# Fitting a nanobody to a BRCT domain

A tyrosine, with its broad ring and polar tip, sits on one of the strands of a BRCT domain-containing protein from Bacillaceae. Around it lie greasy side chains, acidic ones and a few lysines. That protein was the target for a series of nanobody mutations, each step building on the best design so far, the baseline. All structures and effects here come from computer prediction, and real binding may differ.

Target sequence: MKENHSIAGKNFVITGRLSKTRREVASEIIANGGNMMGAVTAKTDYLIIGQRFGNTKTSAAFRHGTYTITEDELYKMIEKEY

Starting nanobody: DVQLQESGGGSVQAGGSLTLSCTASGLTSGFYGMGWYRQAPGKERELIATIDSGGITLYKDSVQGRFIITRDNTGDNTKSTVTLQMNRLKPEDTAVYYCNTRSVVTGEETWGQGTRVTVSS

Co-folded model of the target and the binder:
């Protein structure tokens, strides 16, 4: 398993519609040592925001101070293009 | 290191407007999310608005439609300026307002020193 410091050990939640399927995105996060969560909690590091995202996860992100990233930003983190 | 310079606070009558500004410098790696928090006396510090490095904004319900966060990343990758336009201010908006950055890569946060906003009825 190849470790990625931007991803490894981090907890991710997805909301909205992404260009890739959620399964594909989750697989790439897991392959880089990240973890997928179904809901935003205090332990969530990043909320990935796609199109037409819902209010439940963004409201929780607001309460916990969870930073949001786009799908494009996620892939730049995975590819270390920053 | 990341450094924040806040400005724009002050006193205003209810219904008025203020614009807060925060310039982050020393942005040397990765992407940074930015946001505004506020803390009224005796209350918890609360997040009121965020803008991520891709420009997505989120707002606390009580300020939605009244506050507008914008971000200017033109030219220099080592600096970013975030502006909070606060309209139709209410006495309940009285607080110390803090700018915040968070590195997407490391999770490291930097906080401003705070700027006081007072809204009189």

Numbering runs sequentially along each chain rather than by an antibody scheme. Mutations are always in the nanobody.

## The three CDR loops

The first step put threonine in place of Asp52 in CDR2 and asparagine in place of Ser103 in CDR3. Predicted binding was essentially unchanged, and the starting design remained the baseline. Neither version settled into a reliable position on the target, so there were no contacts to compare.

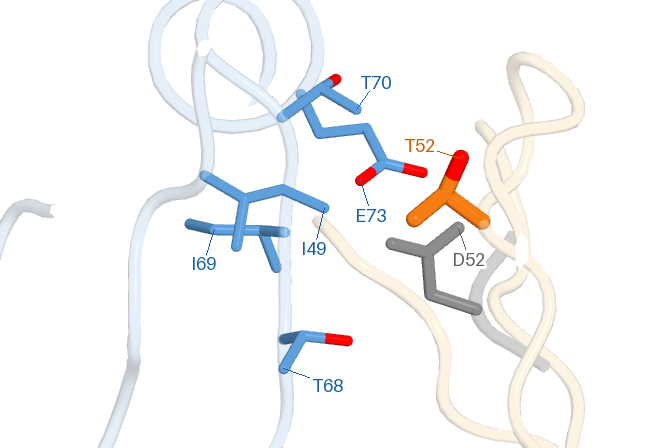
Threonine in place of Asp52 near target Thr68 and Glu73, with the old side chain gray, the new one orange and target residues blue. Each close-up shows one of several predicted models, with close polar atoms joined by dashes; the text follows the consensus of the predictions, so the two can differ.

Histidine in place of Phe31 in CDR1, tyrosine in place of Leu58 in CDR2 and isoleucine in place of Ser103 came next, and were predicted to weaken binding. The nanobody's placement was still uncertain, leaving the decline unexplained.

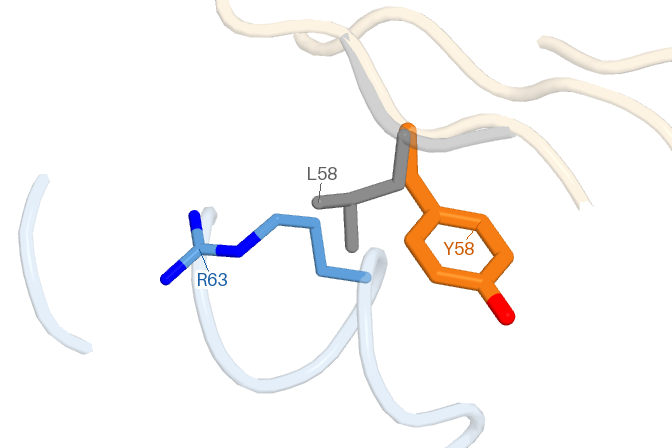
Tyrosine in place of Leu58 near target Arg63, with the old nanobody laid onto the new pose.

Step three paired asparagine in place of Ser103 with arginine in place of Gly107, both in CDR3. The pair was predicted to strengthen binding greatly and became the baseline. A defined interface emerged: Arg107 formed a salt bridge with the target's Asp45, hydrogen-bonded to that residue's backbone and lay against target Tyr67, which it also held through its own backbone.

Arginine suits such a spot, offering a long stem for the ring and a positive tip for the acid. Asn103 only grazed Tyr67, so arginine seemed the likelier contributor, though it was never tested alone.

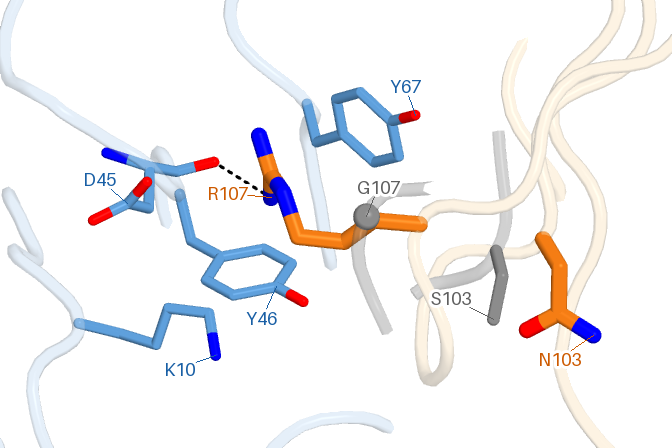
Arginine in place of Gly107 and asparagine in place of Ser103, with target Lys10, Asp45, Tyr46 and Tyr67.

## Around the target's Glu73 and Met77

Glutamate in place of Gly54 in CDR2, with leucine in place of Val105 in CDR3, was predicted to weaken binding sharply. The glycine had only brushed the target's Thr70 and Glu73. Glutamate hydrogen-bonded to Thr70 but brought negative charge near target Asp72, while the nanobody's Asp52 lost its hydrogen bond to target Thr68 and sat close to Glu73. Crowded acids may have been costly. Leu105, meanwhile, traded the target's Tyr82 for Met77.

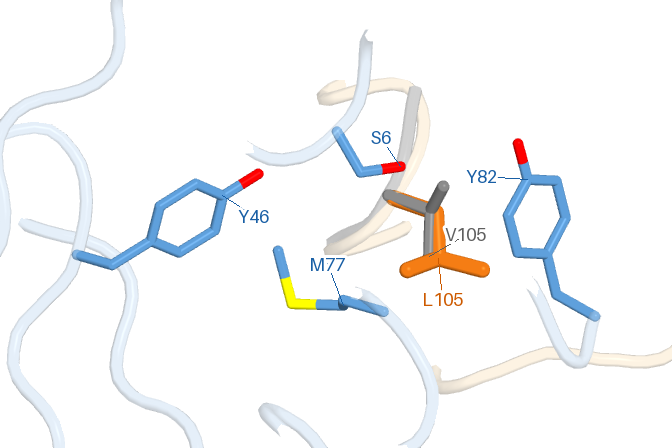
Leucine in place of Val105, with target Met77 and Tyr82.

Step five combined histidine in place of Ile56 and alanine in place of Tyr59, both in CDR2, with leucine in place of Val105. Predicted binding weakened. His56 kept the target's Ile49 and Phe53 as neighbors, position 59 stayed marginal, and Leu105 added Met77 to Tyr82. The contacts offered no clear cause, although polar histidine may be a poorer match for greasy neighbors.

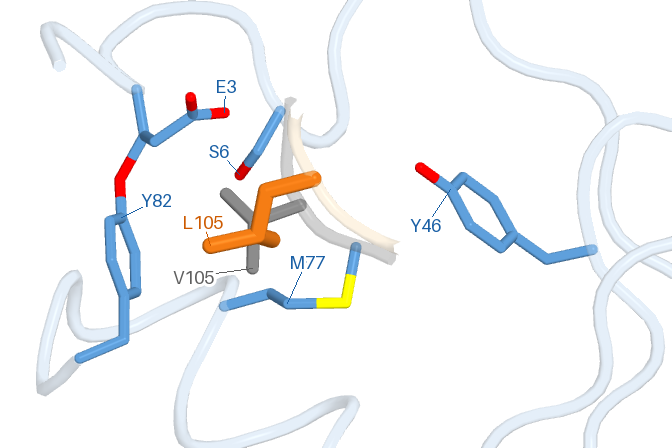
Leucine in place of Val105, with target Ser6, Tyr46, Met77 and Tyr82.

With isoleucine in place of Phe31, leucine in place of Ile56 and proline in place of Leu58, binding was predicted to weaken greatly. Phe31 had rested against the target's Glu73 and Lys76, but isoleucine reached only Glu73. Pro58 kept target Phe62 and lost Thr58, and the nanobody's Arg102 lost its hydrogen bond to the backbone of target Gly65. Leu56 gained contacts, so the shorter side chains at 31 and 58 were the likelier culprits.

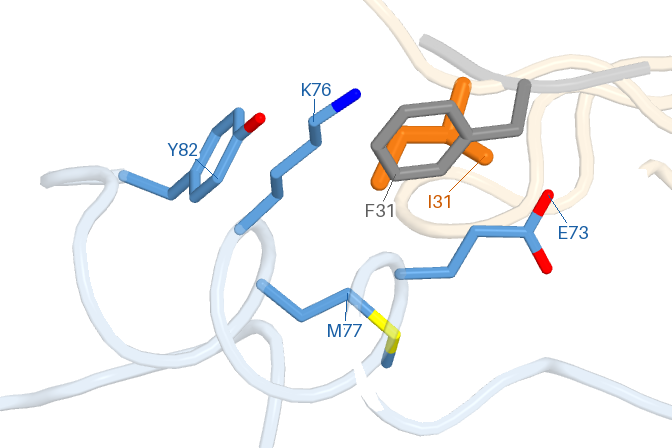
Isoleucine in place of Phe31, with target Glu73, Lys76, Met77 and Tyr82.

## The strand from Tyr67 to Ile69 and its surroundings

Step seven introduced isoleucine in place of Gly33 in CDR1, along with serine in place of Asp52 and alanine in place of Ser53 in CDR2. This set was predicted to strengthen binding and became the baseline. Where glycine had made no lasting contact, Ile33 leaned on the target's Tyr67.

Positions 52 and 53 gave up hydrogen bonds to target Thr68 and Glu73, but the Gly54 backbone now bonded to Glu73, Val104 reached target Met77, and Arg107 bonded to target Tyr46. Covering the ring and removing an acid from an acidic neighborhood could both have helped.

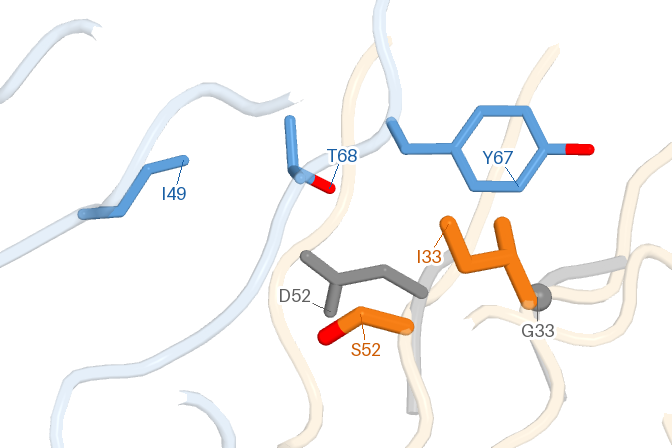
Serine in place of Asp52 and isoleucine in place of Gly33, with target Ile49, Tyr67 and Thr68.

Glutamate in place of Gly54 and leucine in place of Val105 returned on this background, where they were predicted to weaken binding. Glu54 bonded to the target's Thr70 but lost glycine's backbone bond to Glu73 and sat near the negative charges of both Asp72 and Glu73. Leu105 added target Met77, while Arg107 lost its bond to Tyr46. The lost bonds may have outweighed the new contacts.

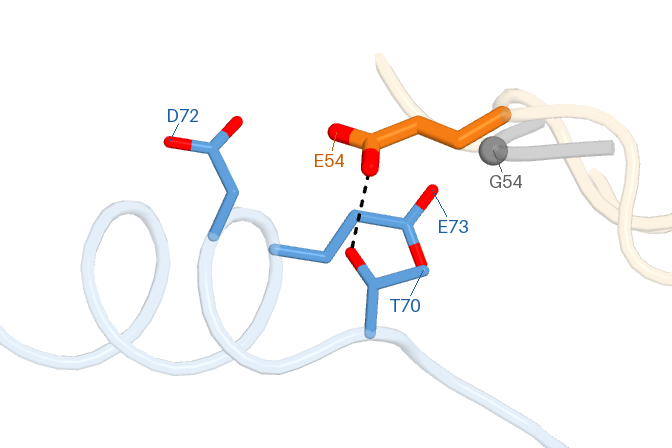
Glutamate in place of Gly54, with target Thr70, Asp72 and Glu73.

Arginine in place of Ala53, lysine in place of Tyr59 and glycine in place of Arg102 in CDR3 together weakened predicted binding. Neither new positive charge found a salt bridge. Arg102 had lain along the target's Tyr67 and bonded to the Gly65 backbone, whereas glycine merely skimmed the ring. Val104 also slipped off target Ile69 and Met77, suggesting that CDR3 had shifted.

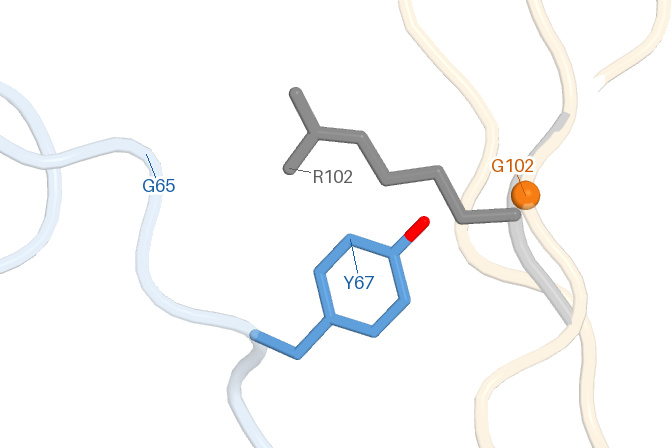
Glycine in place of Arg102, with target Gly65 and Tyr67.

## The helix from Asp72 to Met77, and across to Tyr67

Step ten put leucine in place of Gly30 in CDR1, tyrosine in place of Phe31 and asparagine in place of Gly54. It was predicted to weaken binding substantially. Leu30 found no steady partner. Tyr31 gained a hydrogen bond to the target's Lys76 but left Met77, as did Val104, and Asn54 lost the backbone bond to Glu73. The new polar contact apparently could not repay those losses.

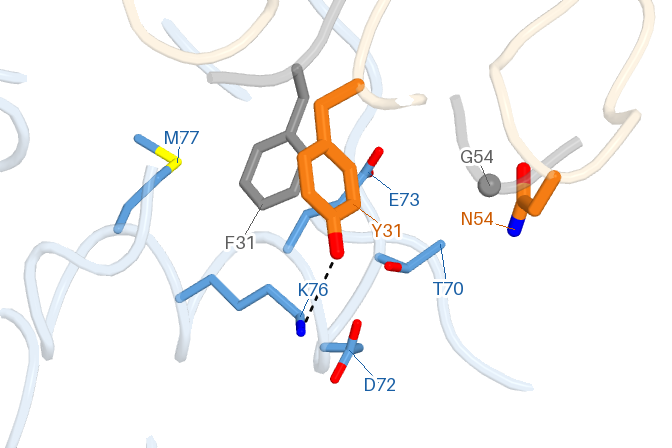
Tyrosine in place of Phe31 and asparagine in place of Gly54, with target Thr70, Glu73, Lys76 and Met77.

Proline in place of Ser52, tyrosine in place of Gly54 and isoleucine in place of Arg102 were predicted to leave binding far weaker. Pro52 fitted more closely against the target's Thr68, but Tyr54 made no stable contact, forfeiting the Glu73 bond. Ile102 still covered Tyr67 but had no polar tip for Gly65, and Arg107 lost its bond to the backbone of target Asp45. The damage seemed spread over both loops.

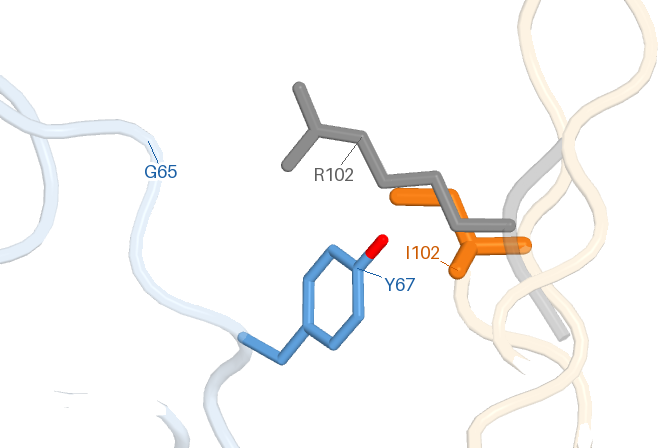
Isoleucine in place of Arg102, with target Gly65 and Tyr67.

Next came glycine in place of Ile33, histidine in place of Ile56 and valine in place of Tyr59, and predicted binding weakened steeply. His56 kept the target's Ile49, and position 59 still hardly met Phe62. The clearer changes were that position 33 no longer covered target Tyr67 and Val104 left Met77, consistent with Ile33 helping to seat the nanobody.

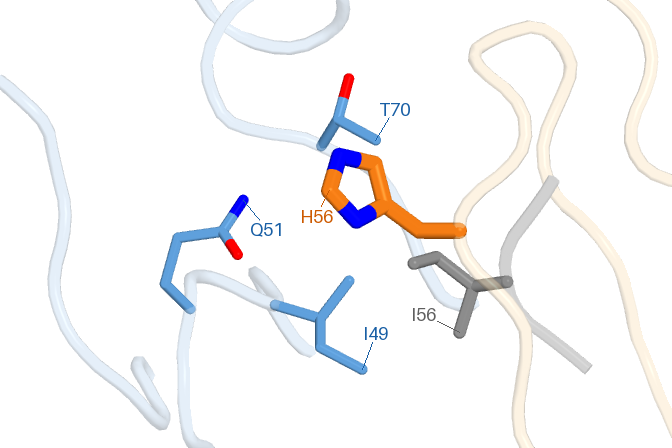
Histidine in place of Ile56, with target Ile49, Gln51 and Thr70.

## CDR3 along Tyr46, and CDR2 beside it

Step thirteen, glutamate in place of Gly54 with isoleucine in place of Val104 in CDR3, was predicted to weaken binding. Glu54 gained a salt bridge to the target's Lys76, but pressed against Asp72 and Glu73 and lacked the backbone bond to Glu73. Ile104 kept valine's backbone bond to target Tyr46, while its side chain left that ring and added Tyr67 and Glu73. The salt bridge was apparently not enough.

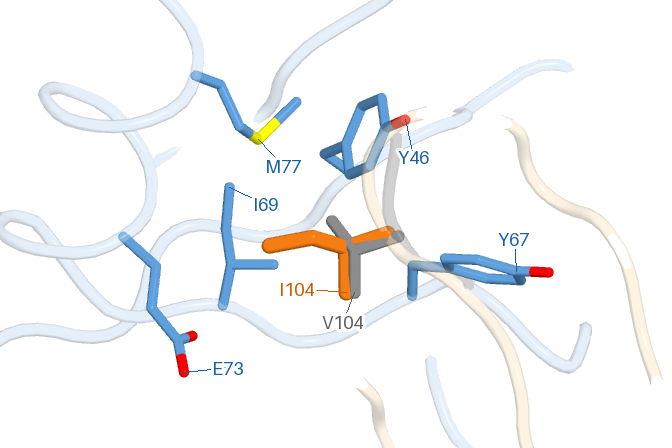
Isoleucine in place of Val104, with target Tyr46, Tyr67, Ile69, Glu73 and Met77.

Glycine in place of Ile33, isoleucine in place of Val104 and leucine in place of Arg107 were predicted to weaken binding severely. Leucine could rest on the target's Tyr46 but preserved none of arginine's hydrogen bonds to Asp45, Tyr46 and Tyr67. Ile104 lost target Ile69 and Met77. Gly33 traded side-chain contact with Tyr67 for a backbone bond, which seemed little compensation.

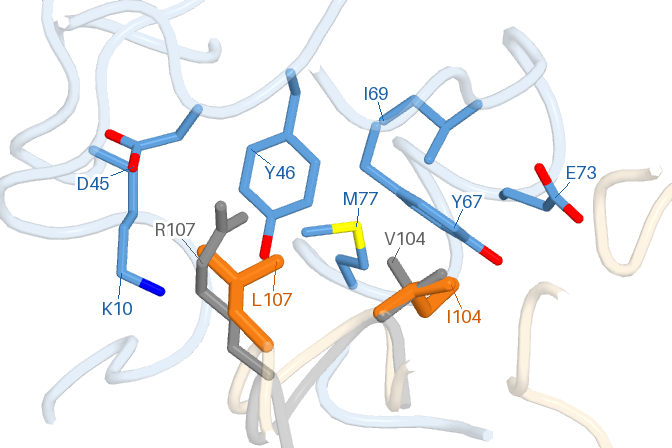
Isoleucine in place of Val104 and leucine in place of Arg107, with target Asp45, Tyr46, Tyr67 and Ile69.

Asparagine in place of Tyr59 and isoleucine in place of Val104 left predicted binding about level, and the baseline stood. Asn59 stayed at the fringe of the target's Phe62, and Ile104 held Ile69, Met77 and the backbone bond to Tyr46. Isoleucine therefore looked tolerable here, shifting suspicion toward its companions in the previous two steps.

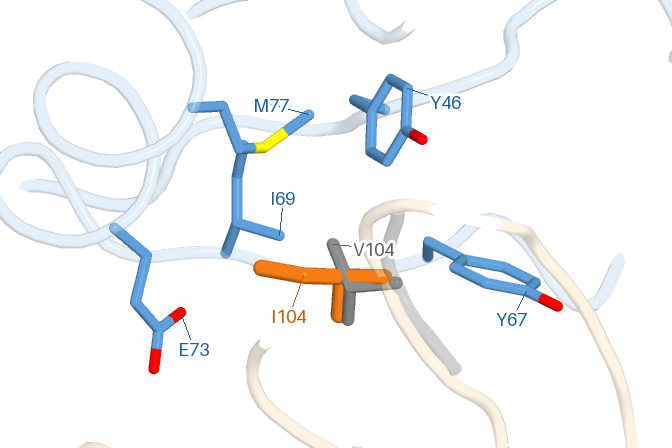
Isoleucine in place of Val104, with target Tyr46, Ile69 and Met77.

For glycine in place of Ser52, isoleucine in place of Val104 and leucine in place of Arg107, the prediction was much weaker binding. The nanobody no longer had a dependable placement. Losing arginine's hydrogen bonds was a plausible cause, though a more flexible CDR2 may have contributed.

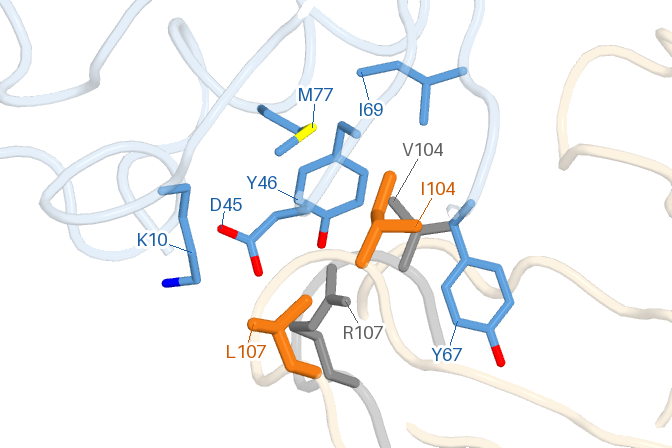
Isoleucine in place of Val104 and leucine in place of Arg107, with target Lys10, Asp45, Tyr46 and Tyr67.

## CDR2 from Phe62 to Thr70

Valine in place of Ser52, asparagine in place of Leu58 and threonine in place of Asn103 were predicted to weaken binding drastically. Again no convincing pose remained, so any explanation was tentative. Ser52 and Asn103 had made only glancing contacts, but Leu58 had nestled against the target's Thr58 and Phe62, a setting less suited to polar asparagine.

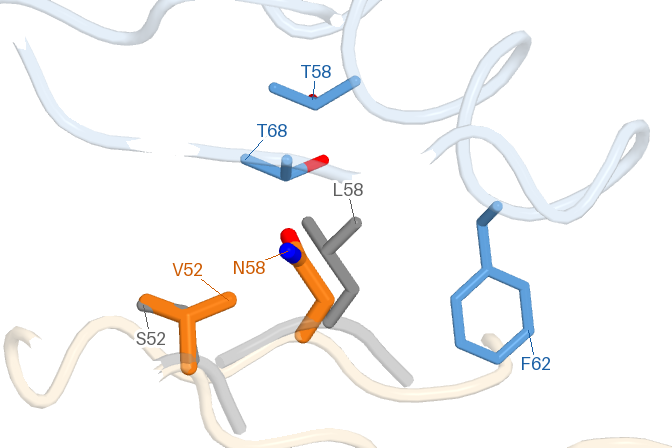
Asparagine in place of Leu58 and valine in place of Ser52, with target Thr58, Phe62 and Thr68.

Step eighteen brought glutamate in place of Gly54, leucine in place of Ile56 and glutamine in place of Glu109 in CDR3. The trio was predicted to strengthen binding and became the baseline. Glu54 bonded to the target's Thr70 and formed a salt bridge with Lys76. Although still near Asp72 and Glu73, it kept the backbone bond to Glu73 that its earlier appearances had lacked, and Ser52 and the Ala53 backbone now bonded to Glu73 too.

Leu56 added Thr70 to its contact with target Ile49, while Gln109 shed a negative charge and still only skirted Tyr67. A better-seated CDR2 may explain the gain, but no single mutation could be credited.

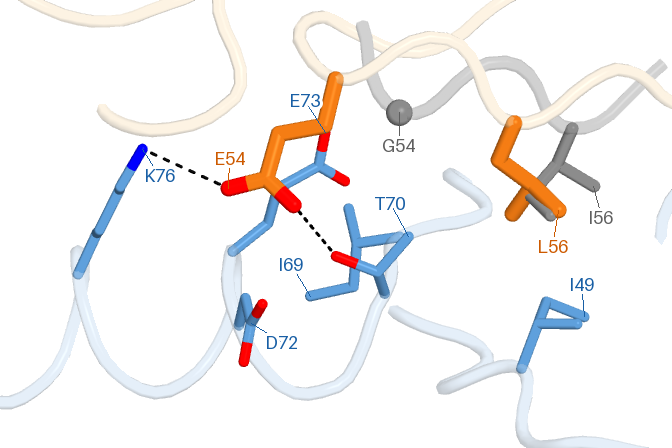
Glutamate in place of Gly54 and leucine in place of Ile56, with target Ile49, Thr70, Asp72, Glu73 and Lys76.

## The whole interface

That design was the best overall, combining the mutations from steps three, seven and eighteen. It had a confidently modelled interface and was predicted to bind far more strongly than the starting nanobody.

Final nanobody: DVQLQESGGGSVQAGGSLTLSCTASGLTSGFYIMGWYRQAPGKERELIATISAEGLTLYKDSVQGRFIITRDNTGDNTKSTVTLQMNRLKPEDTAVYYCNTRNVVTREQTWGQGTRVTVSS

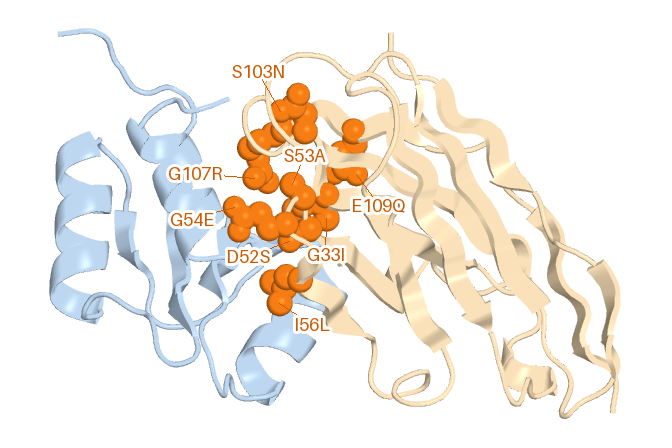
The final complex, with the target pale blue, the nanobody pale orange and side chains that differ from the start as orange spheres.

The predictions favored surrounding the target's Tyr67 with the nanobody's Ile33, Arg102 and Arg107, the last also pairing with target Asp45. Beside them, position 104 suited valine or isoleucine, bonding through its backbone to target Tyr46 and covering Ile69 and Met77, with Val105 against Tyr82.

Elsewhere they favored hydrophobic side chains: Phe31 across the target's Glu73, Lys76, Met77 and Tyr82, an aliphatic residue at 56 against Ile49, and Leu58 against Ile49, Phe53 and Phe62. Framework residues Leu47 and Lys60 also flanked target Phe62. Target Glu73 was best met by small residues at 52 and 53 and hydrogen bonds from the CDR2 backbone. Glutamate at 54 was favored only where it kept its backbone bond to Glu73 while reaching Lys76.

The predictions argued against removing either CDR3 arginine, returning position 33 to glycine, replacing Phe31 or Leu58, or putting histidine at 56 or leucine at 105. Since mutations always came in groups, these were recurring patterns rather than isolated effects.